The starting design was a 77-residue minibinder that lay against its target, acylphosphatase, with two helices and a loop.

Target sequence: MNESHKSKGLHLMGEPEELKSVHIVVKGKVQAVGFRYFTWQTANVYRISGWVRNRIDGSVEIAAEGEKSDIHQFVKTIKKGSPFSRISNVSIYEYSEPRNYTQFEIRNSD

Starting binder sequence: SFDWLDGLPLEEQEETLKNLVVFSKEQLKKFRKFHKSNKISGEMEEFLKEEIEGIENYKEESKEEIEVVEALIEAEQ

Backbone model:
């Protein structure tokens, strides 16, 4: 009781969440509709590190790393897509270990 | 390219395409302004060039499709 207010607040604020790292491939009409920029903005909103790029097959490829709850929100938002994008498929692979990206970048197209 | 519109009435296809053209113009204005104002180089410059070209091409495709849809609407009169 005596430290419940203080220790509860400090305990919750002081503990880092485990990083979750995912690889995402988004198919559909997802190039030339602002989707990479949308992805970059969304990553900044949820404090996601990683990268996004266009693939030669017309898909968009994303590497995303962040706290579990932030990754969840990021993926949920990405699935909504940018205006006039049309998403036909989203494939997600989860890594068991963090990849330790330090920022979110737009990479050269493959 | 616009197969995703095929299930809509022609008037809705036309409206959707016109809105897409407006959206594309807004995106082009934003990206062109950003490109000019920052004297960007490296990966960001390549991204902006690629995005601008892609949006321009899609905008022009959308304008061409509007002409087709408008002709079909006229033919239904």

On binder helix 1, Leu20 and Phe23 met target Phe84, while Lys30 and Phe31 rested against target Tyr37. On helix 2, Phe47, Ile55 and Tyr58 supplied further packing, and Glu50 and Glu51 formed salt bridges with target Arg36. Binder Trp4, in the loop, lay against target Arg86. All structures and binding effects described here were computed, and none was tested experimentally. Each mutant carried substitutions in the current lead, the best binder up to that point.

## Mutant 1

The binder with Glu46→Ser was predicted to be a stronger hit than the starting design and became the current lead. Both side chains only grazed target Asn108 from helix 2, so the contacts did not explain the gain.

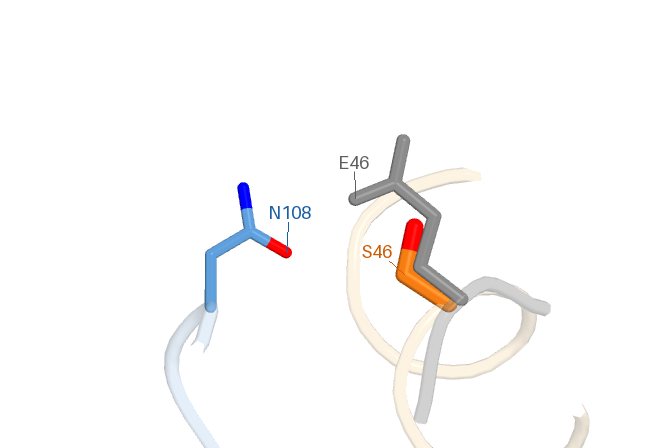
Glu46→Ser beside target Asn108, with the old side chain in gray, the new one in orange and the target in blue. The close-ups each come from a single predicted structure, whose polar contacts are dashed; the text follows the consensus of the predictions, so the two can differ.

## Mutant 2

The Phe23→Leu mutant was expected to bind far more weakly than the current lead. The ring had rested on target Pro83 and Phe84, and with leucine the binder could not be placed reliably. An aromatic face may have suited those two rings in this arrangement.

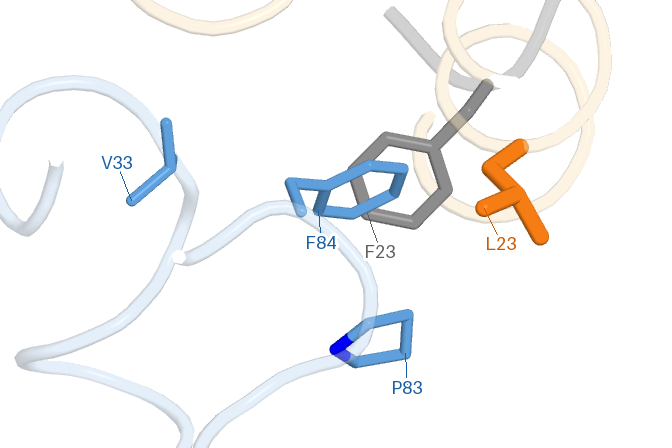
Phe23→Leu with target Val33, Pro83 and Phe84.

## Mutant 3

The computed verdict on Phe34→Leu was greatly improved binding, and the substitution was kept. The phenylalanine on helix 1 had made no consistent contact, whereas leucine settled against target Tyr37, perhaps because its smaller, branched side chain fitted there more easily. Binder Phe31 also reached target Gly34, while binder Glu43 left target Asn108.

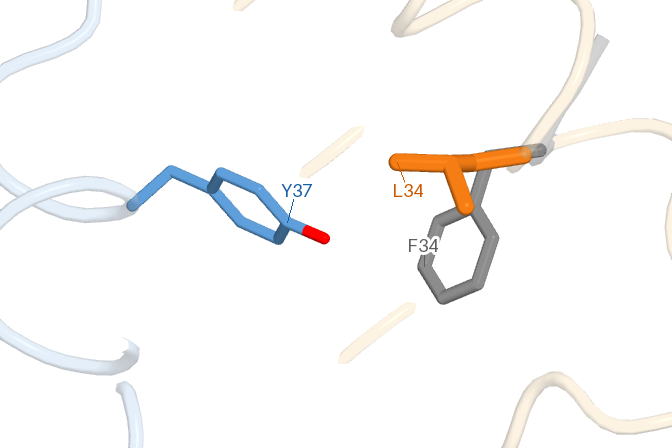
Phe34→Leu with target Tyr37.

## Mutant 4

Against the current lead, Phe31→Met was modeled as far weaker. The ring had touched target Gly34 and Tyr37; methionine kept only Tyr37, and the binder shifted. New contacts formed elsewhere, but binder Leu20 lost target Phe84 and binder Glu50 lost its hydrogen bond to target Ser109, apparently a poor exchange.

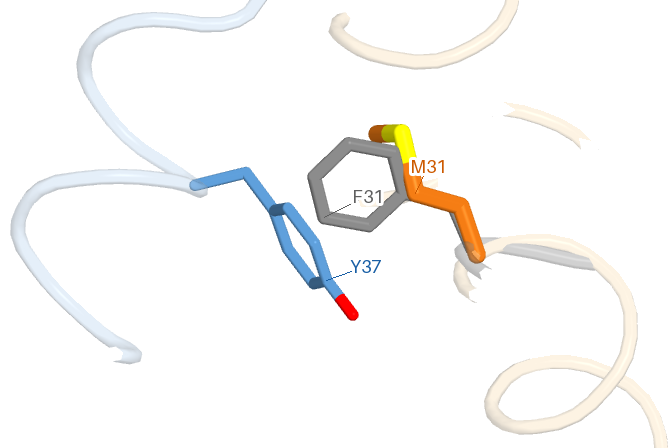
Phe31→Met with target Tyr37, the old binder laid onto the new pose.

## Mutant 5

The binder with Phe47→Ala was predicted to be a far weaker hit than the current lead. The helix 2 ring had spanned target Arg36, Tyr37 and Ile106, and the mutant had no dependable placement. Trimming it to a methyl group probably removed packing that nothing else replaced here.

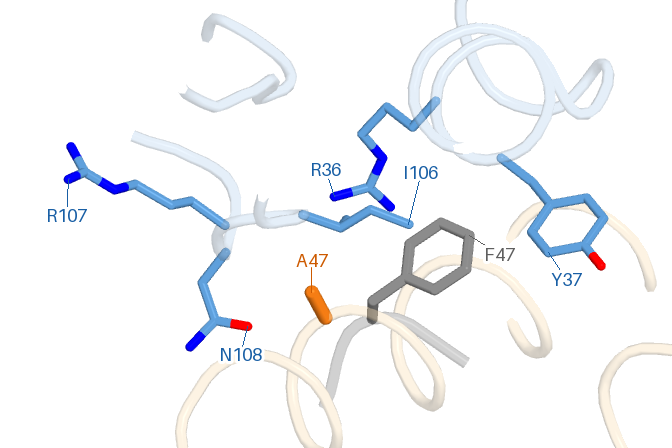
Phe47→Ala with target Arg36, Tyr37, Ile106, Arg107 and Asn108.

## Mutant 6

The Ile55→Leu mutant was expected to bind much more weakly than the current lead. Isoleucine had sat against target Ala32, and with leucine the binding geometry became uncertain. Because the two are hydrophobic isomers, side-chain shape was the likely cause.

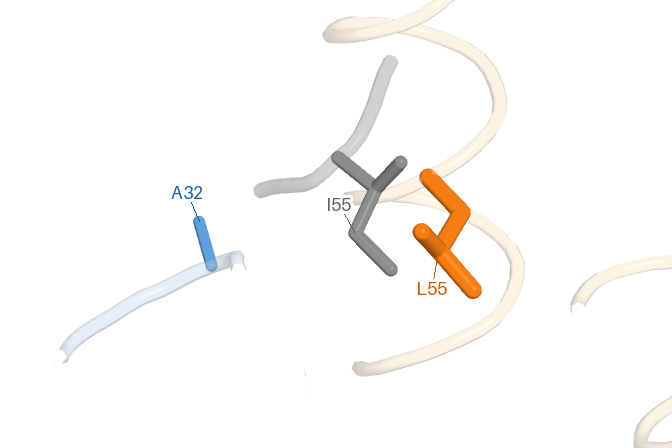
Ile55→Leu with target Ala32.

## Mutant 7

The predicted verdict on Phe23→Gln was reduced binding. Glutamine stayed against target Phe84 but gave up the ring's contact with target Pro83, suggesting that it covered this nonpolar patch less fully in this lead.

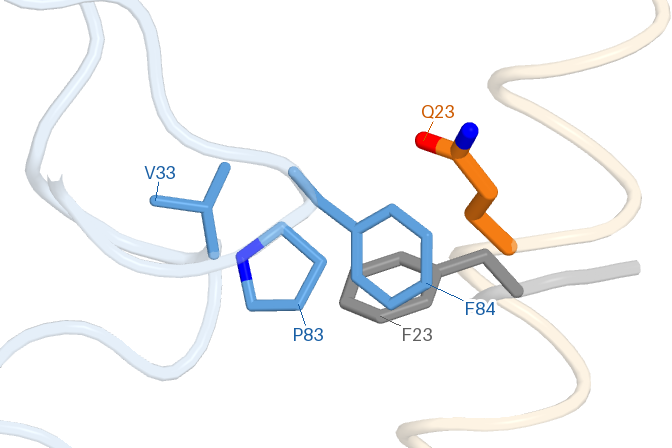
Phe23→Gln with target Val33, Pro83 and Phe84.

## Mutant 8

Relative to the current lead, Phe23→Asp was computed to be far weaker. Aspartate likewise kept target Phe84 and lost Pro83, and binder Gln27 replaced binder Leu20 against Phe84. A short, charged side chain probably paid heavily for shedding water beside these nonpolar rings.

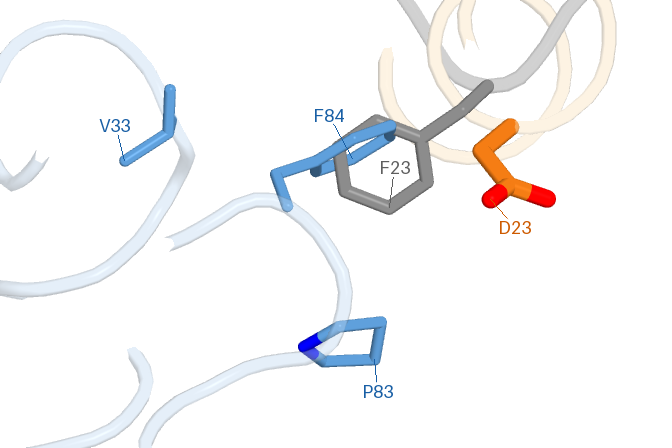
Phe23→Asp with target Val33, Pro83 and Phe84.

## Mutant 9

The binder with Glu26→Lys was predicted to be a comparable hit to the current lead and was not carried forward. Neither residue engaged the target consistently from this helix 1 position, which may explain why reversing the charge mattered so little.

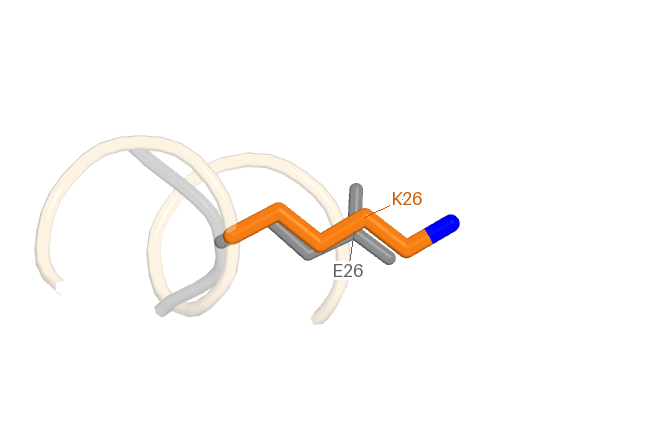
Glu26→Lys, with no target residue near enough to be drawn.

## Mutant 10

The Glu51→Asp mutant was expected to bind far more weakly than the current lead. Glutamate had paired a salt bridge to target Arg36 with a hydrogen bond to the backbone of target Gly34. Aspartate yielded no reliable complex. It keeps the charge but is one methylene shorter, so reach appeared to matter.

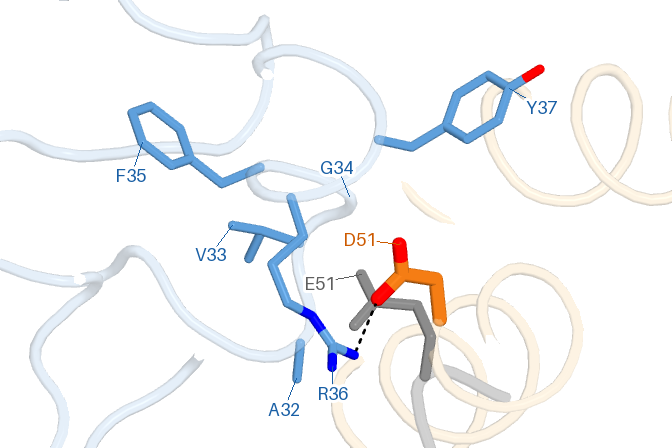
Glu51→Asp with target residues Ala32 through Tyr37.

## Mutant 11

The modeled verdict on Glu43→Asp/Glu50→Tyr/Tyr58→Asp was greatly reduced binding. On binder helix 2, Glu43 had lain near the like-charged target Glu105, Glu50 had bonded to target Arg36 and Ser109, and Tyr58 had covered target Lys29 and Val33. The mutant could not be positioned with confidence. Removing a salt bridge and aromatic packing was plausibly costly, but no single substitution could be blamed.

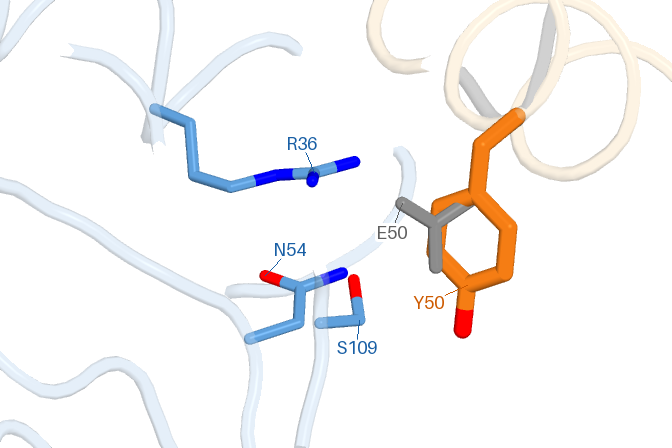
Glu50→Tyr with target Arg36, Asn54 and Ser109, the mutant laid onto the earlier design's pose.

## Mutant 12

Against the current lead, Phe23→Lys/Phe47→Ala/Ile55→Leu was predicted to be about equivalent, and it was not kept. Lysine retained target Phe84 but not Pro83, alanine only brushed the former partners of binder Phe47, and leucine met target Val33 and Phe84 in place of Ala32. Binder Ser24 and Gln27 also reached Phe84 as binder Leu20 left it. This repacking may have offset two substitutions that had each been very damaging alone.

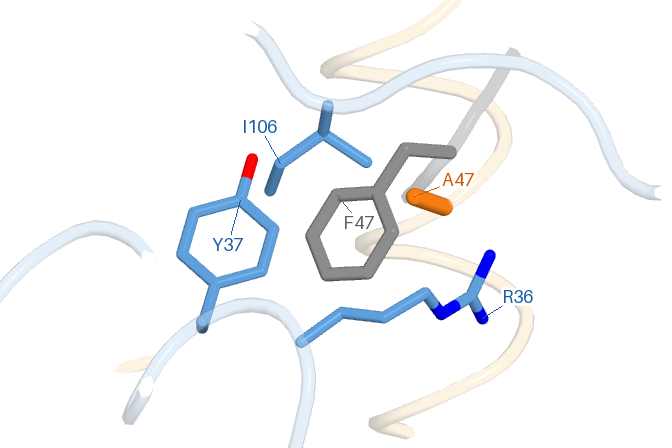
Phe47→Ala with target Arg36, Tyr37 and Ile106.

## Mutant 13

The binder with Trp4→Gln was computed to be a far weaker hit than the current lead. Glutamine still touched target Arg86, although binder Phe31 lost target Gly34. An indole offers arginine a broad face for cation–π interaction, which a small amide probably could not replace.

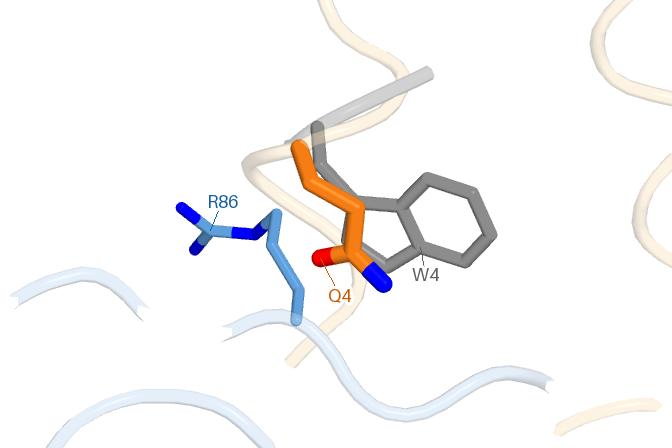
Trp4→Gln with target Arg86.

## Mutant 14

The Phe31→Met/Phe47→Ala/Ile55→Leu mutant was expected to bind more tightly than the current lead and replaced it. Binder Ala47 gave up target Arg36 and Tyr37 but nestled against target Ile106, Arg107 and Asn108, with a backbone hydrogen bond to Asn108. Leucine traded target Ala32 for Val33 and Phe84, and methionine kept target Tyr37 but not Gly34.

Binder Gln27 gained target Tyr37, Phe84 and a hydrogen bond to Gln41, while binder Leu34 left Tyr37 and binder Glu51 lost its hydrogen bond to target Gly34. Each substitution had been strongly unfavorable alone, so the gain seemed to come from joint repacking.

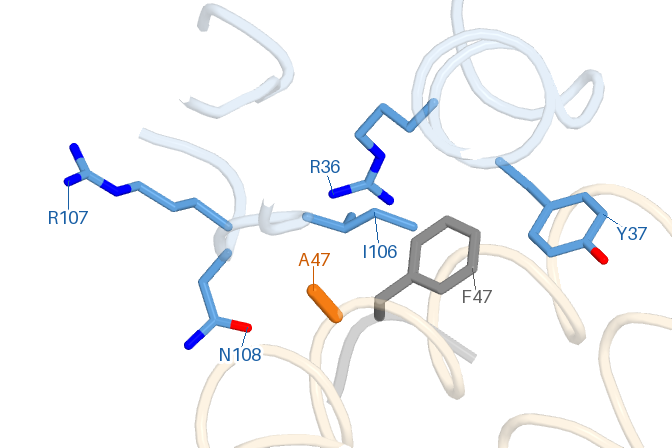
Phe47→Ala with target Arg36, Tyr37, Ile106, Arg107 and Asn108.

## Mutant 15

The predicted verdict on Gly54→Tyr was essentially unchanged binding, and glycine was retained. Tyrosine turned a glancing contact between helix 2 and target Ala32 into fuller packing, but the added surface brought no evident benefit.

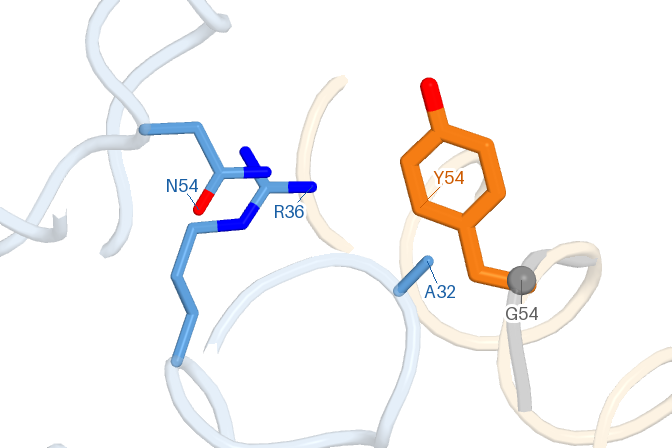
Gly54→Tyr with target Ala32, Arg36 and Asn54.

## Mutant 16

Compared with the current lead, Leu34→Ala was modeled as weaker. In this lead leucine leaned on target Trp40, whereas alanine only skimmed target Tyr37. Binder Leu48 gained Tyr37, but binder Leu55 lost target Phe84. A methyl group was probably too small for this aromatic surface.

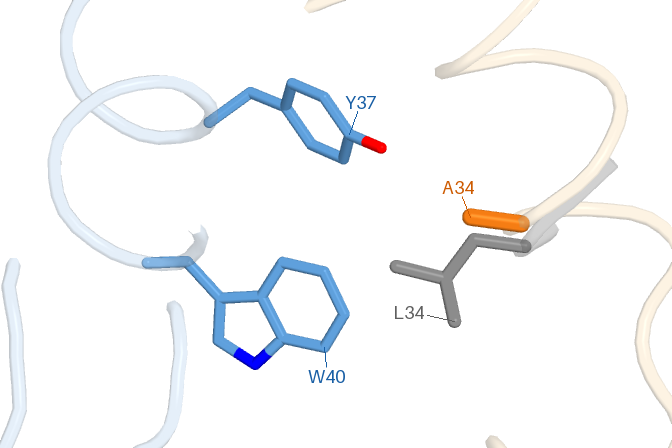
Leu34→Ala with target Tyr37 and Trp40.

## Mutant 17

The binder with Phe23→Gln was predicted to be a stronger hit than the current lead and was carried forward. Unlike in mutant 7, glutamine preserved the ring's contacts with both target Pro83 and Phe84. The repacked interface may have accommodated it better, although the contacts did not explain its advantage over phenylalanine.

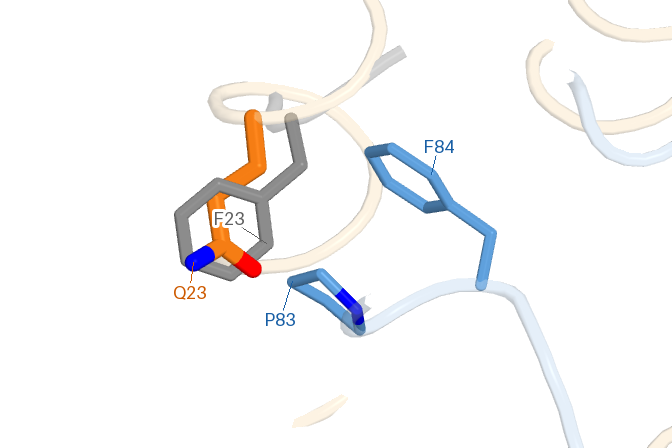
Phe23→Gln with target Pro83 and Phe84.

## Mutant 18

The Gln23→Val mutant was expected to bind more weakly than the current lead. Valine also touched target Pro83 and Phe84, but binder Leu20 lost the former and binder Ser24 the latter. The short, branched side chain may have disturbed its neighbors, outweighing new helix 2 contacts with target Lys29 and Gly34.

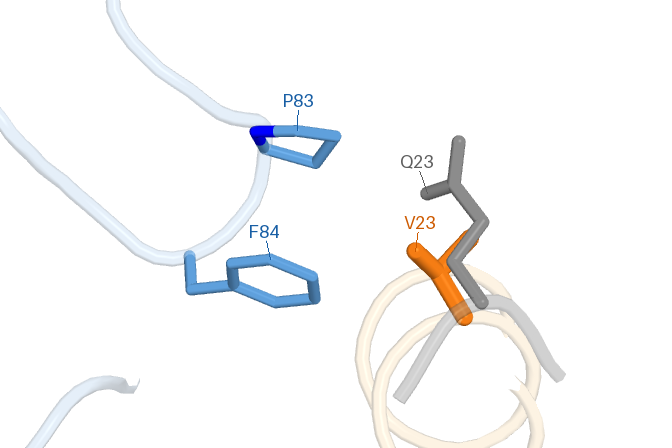
Gln23→Val with target Pro83 and Phe84.

## Final design and target preferences

Mutant 17 was the best design overall and was predicted to bind far better than the start. It carried Phe23→Gln/Phe31→Met/Phe34→Leu/Glu46→Ser/Phe47→Ala/Ile55→Leu, and its interface was modeled with confidence.

Final binder sequence: SFDWLDGLPLEEQEETLKNLVVQSKEQLKKMRKLHKSNKISGEMESALKEEIEGLENYKEESKEEIEVVEALIEAEQ

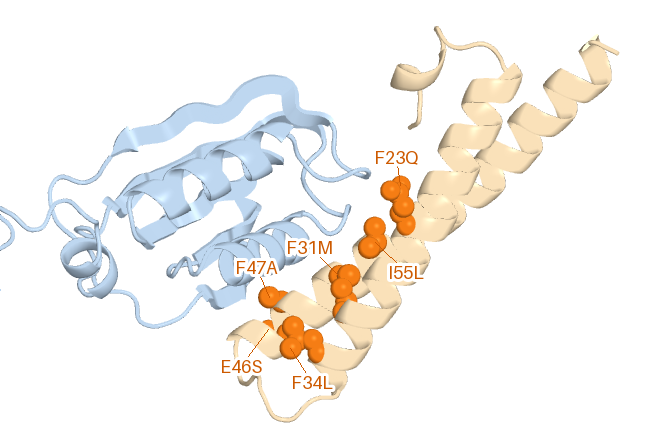
The final complex, with the target in pale blue, the binder in pale orange and side chains that differ from the start as orange spheres.

The predictions favored a binder that met target Arg36 with acidic side chains and covered the nearby nonpolar patches. Binder Glu51 appeared to need its full length, and in the final design it reached both the Arg36 side chain and the backbone of target Phe35 and Arg36. Binder Glu50, never varied alone, added another salt bridge. Also favored were binder Trp4 against target Arg86, a medium-sized aliphatic Leu34 against target Tyr37 and Trp40, and a small polar Ser46, which ultimately hydrogen-bonded to target Asn108.

Other preferences depended on context. Binder Met31, Ala47 and Leu55 were favored as a set, covering target Tyr37, Ile106 to Asn108, and Val33 with Phe84, respectively. Over target Pro83 and Phe84, binder position 23 did best with phenylalanine before that set was introduced and with glutamine afterward. The predictions argued against aspartate, leucine or valine at binder position 23 where tried, against shrinking Trp4, Leu34 or Glu51, and against introducing any one member of the set alone.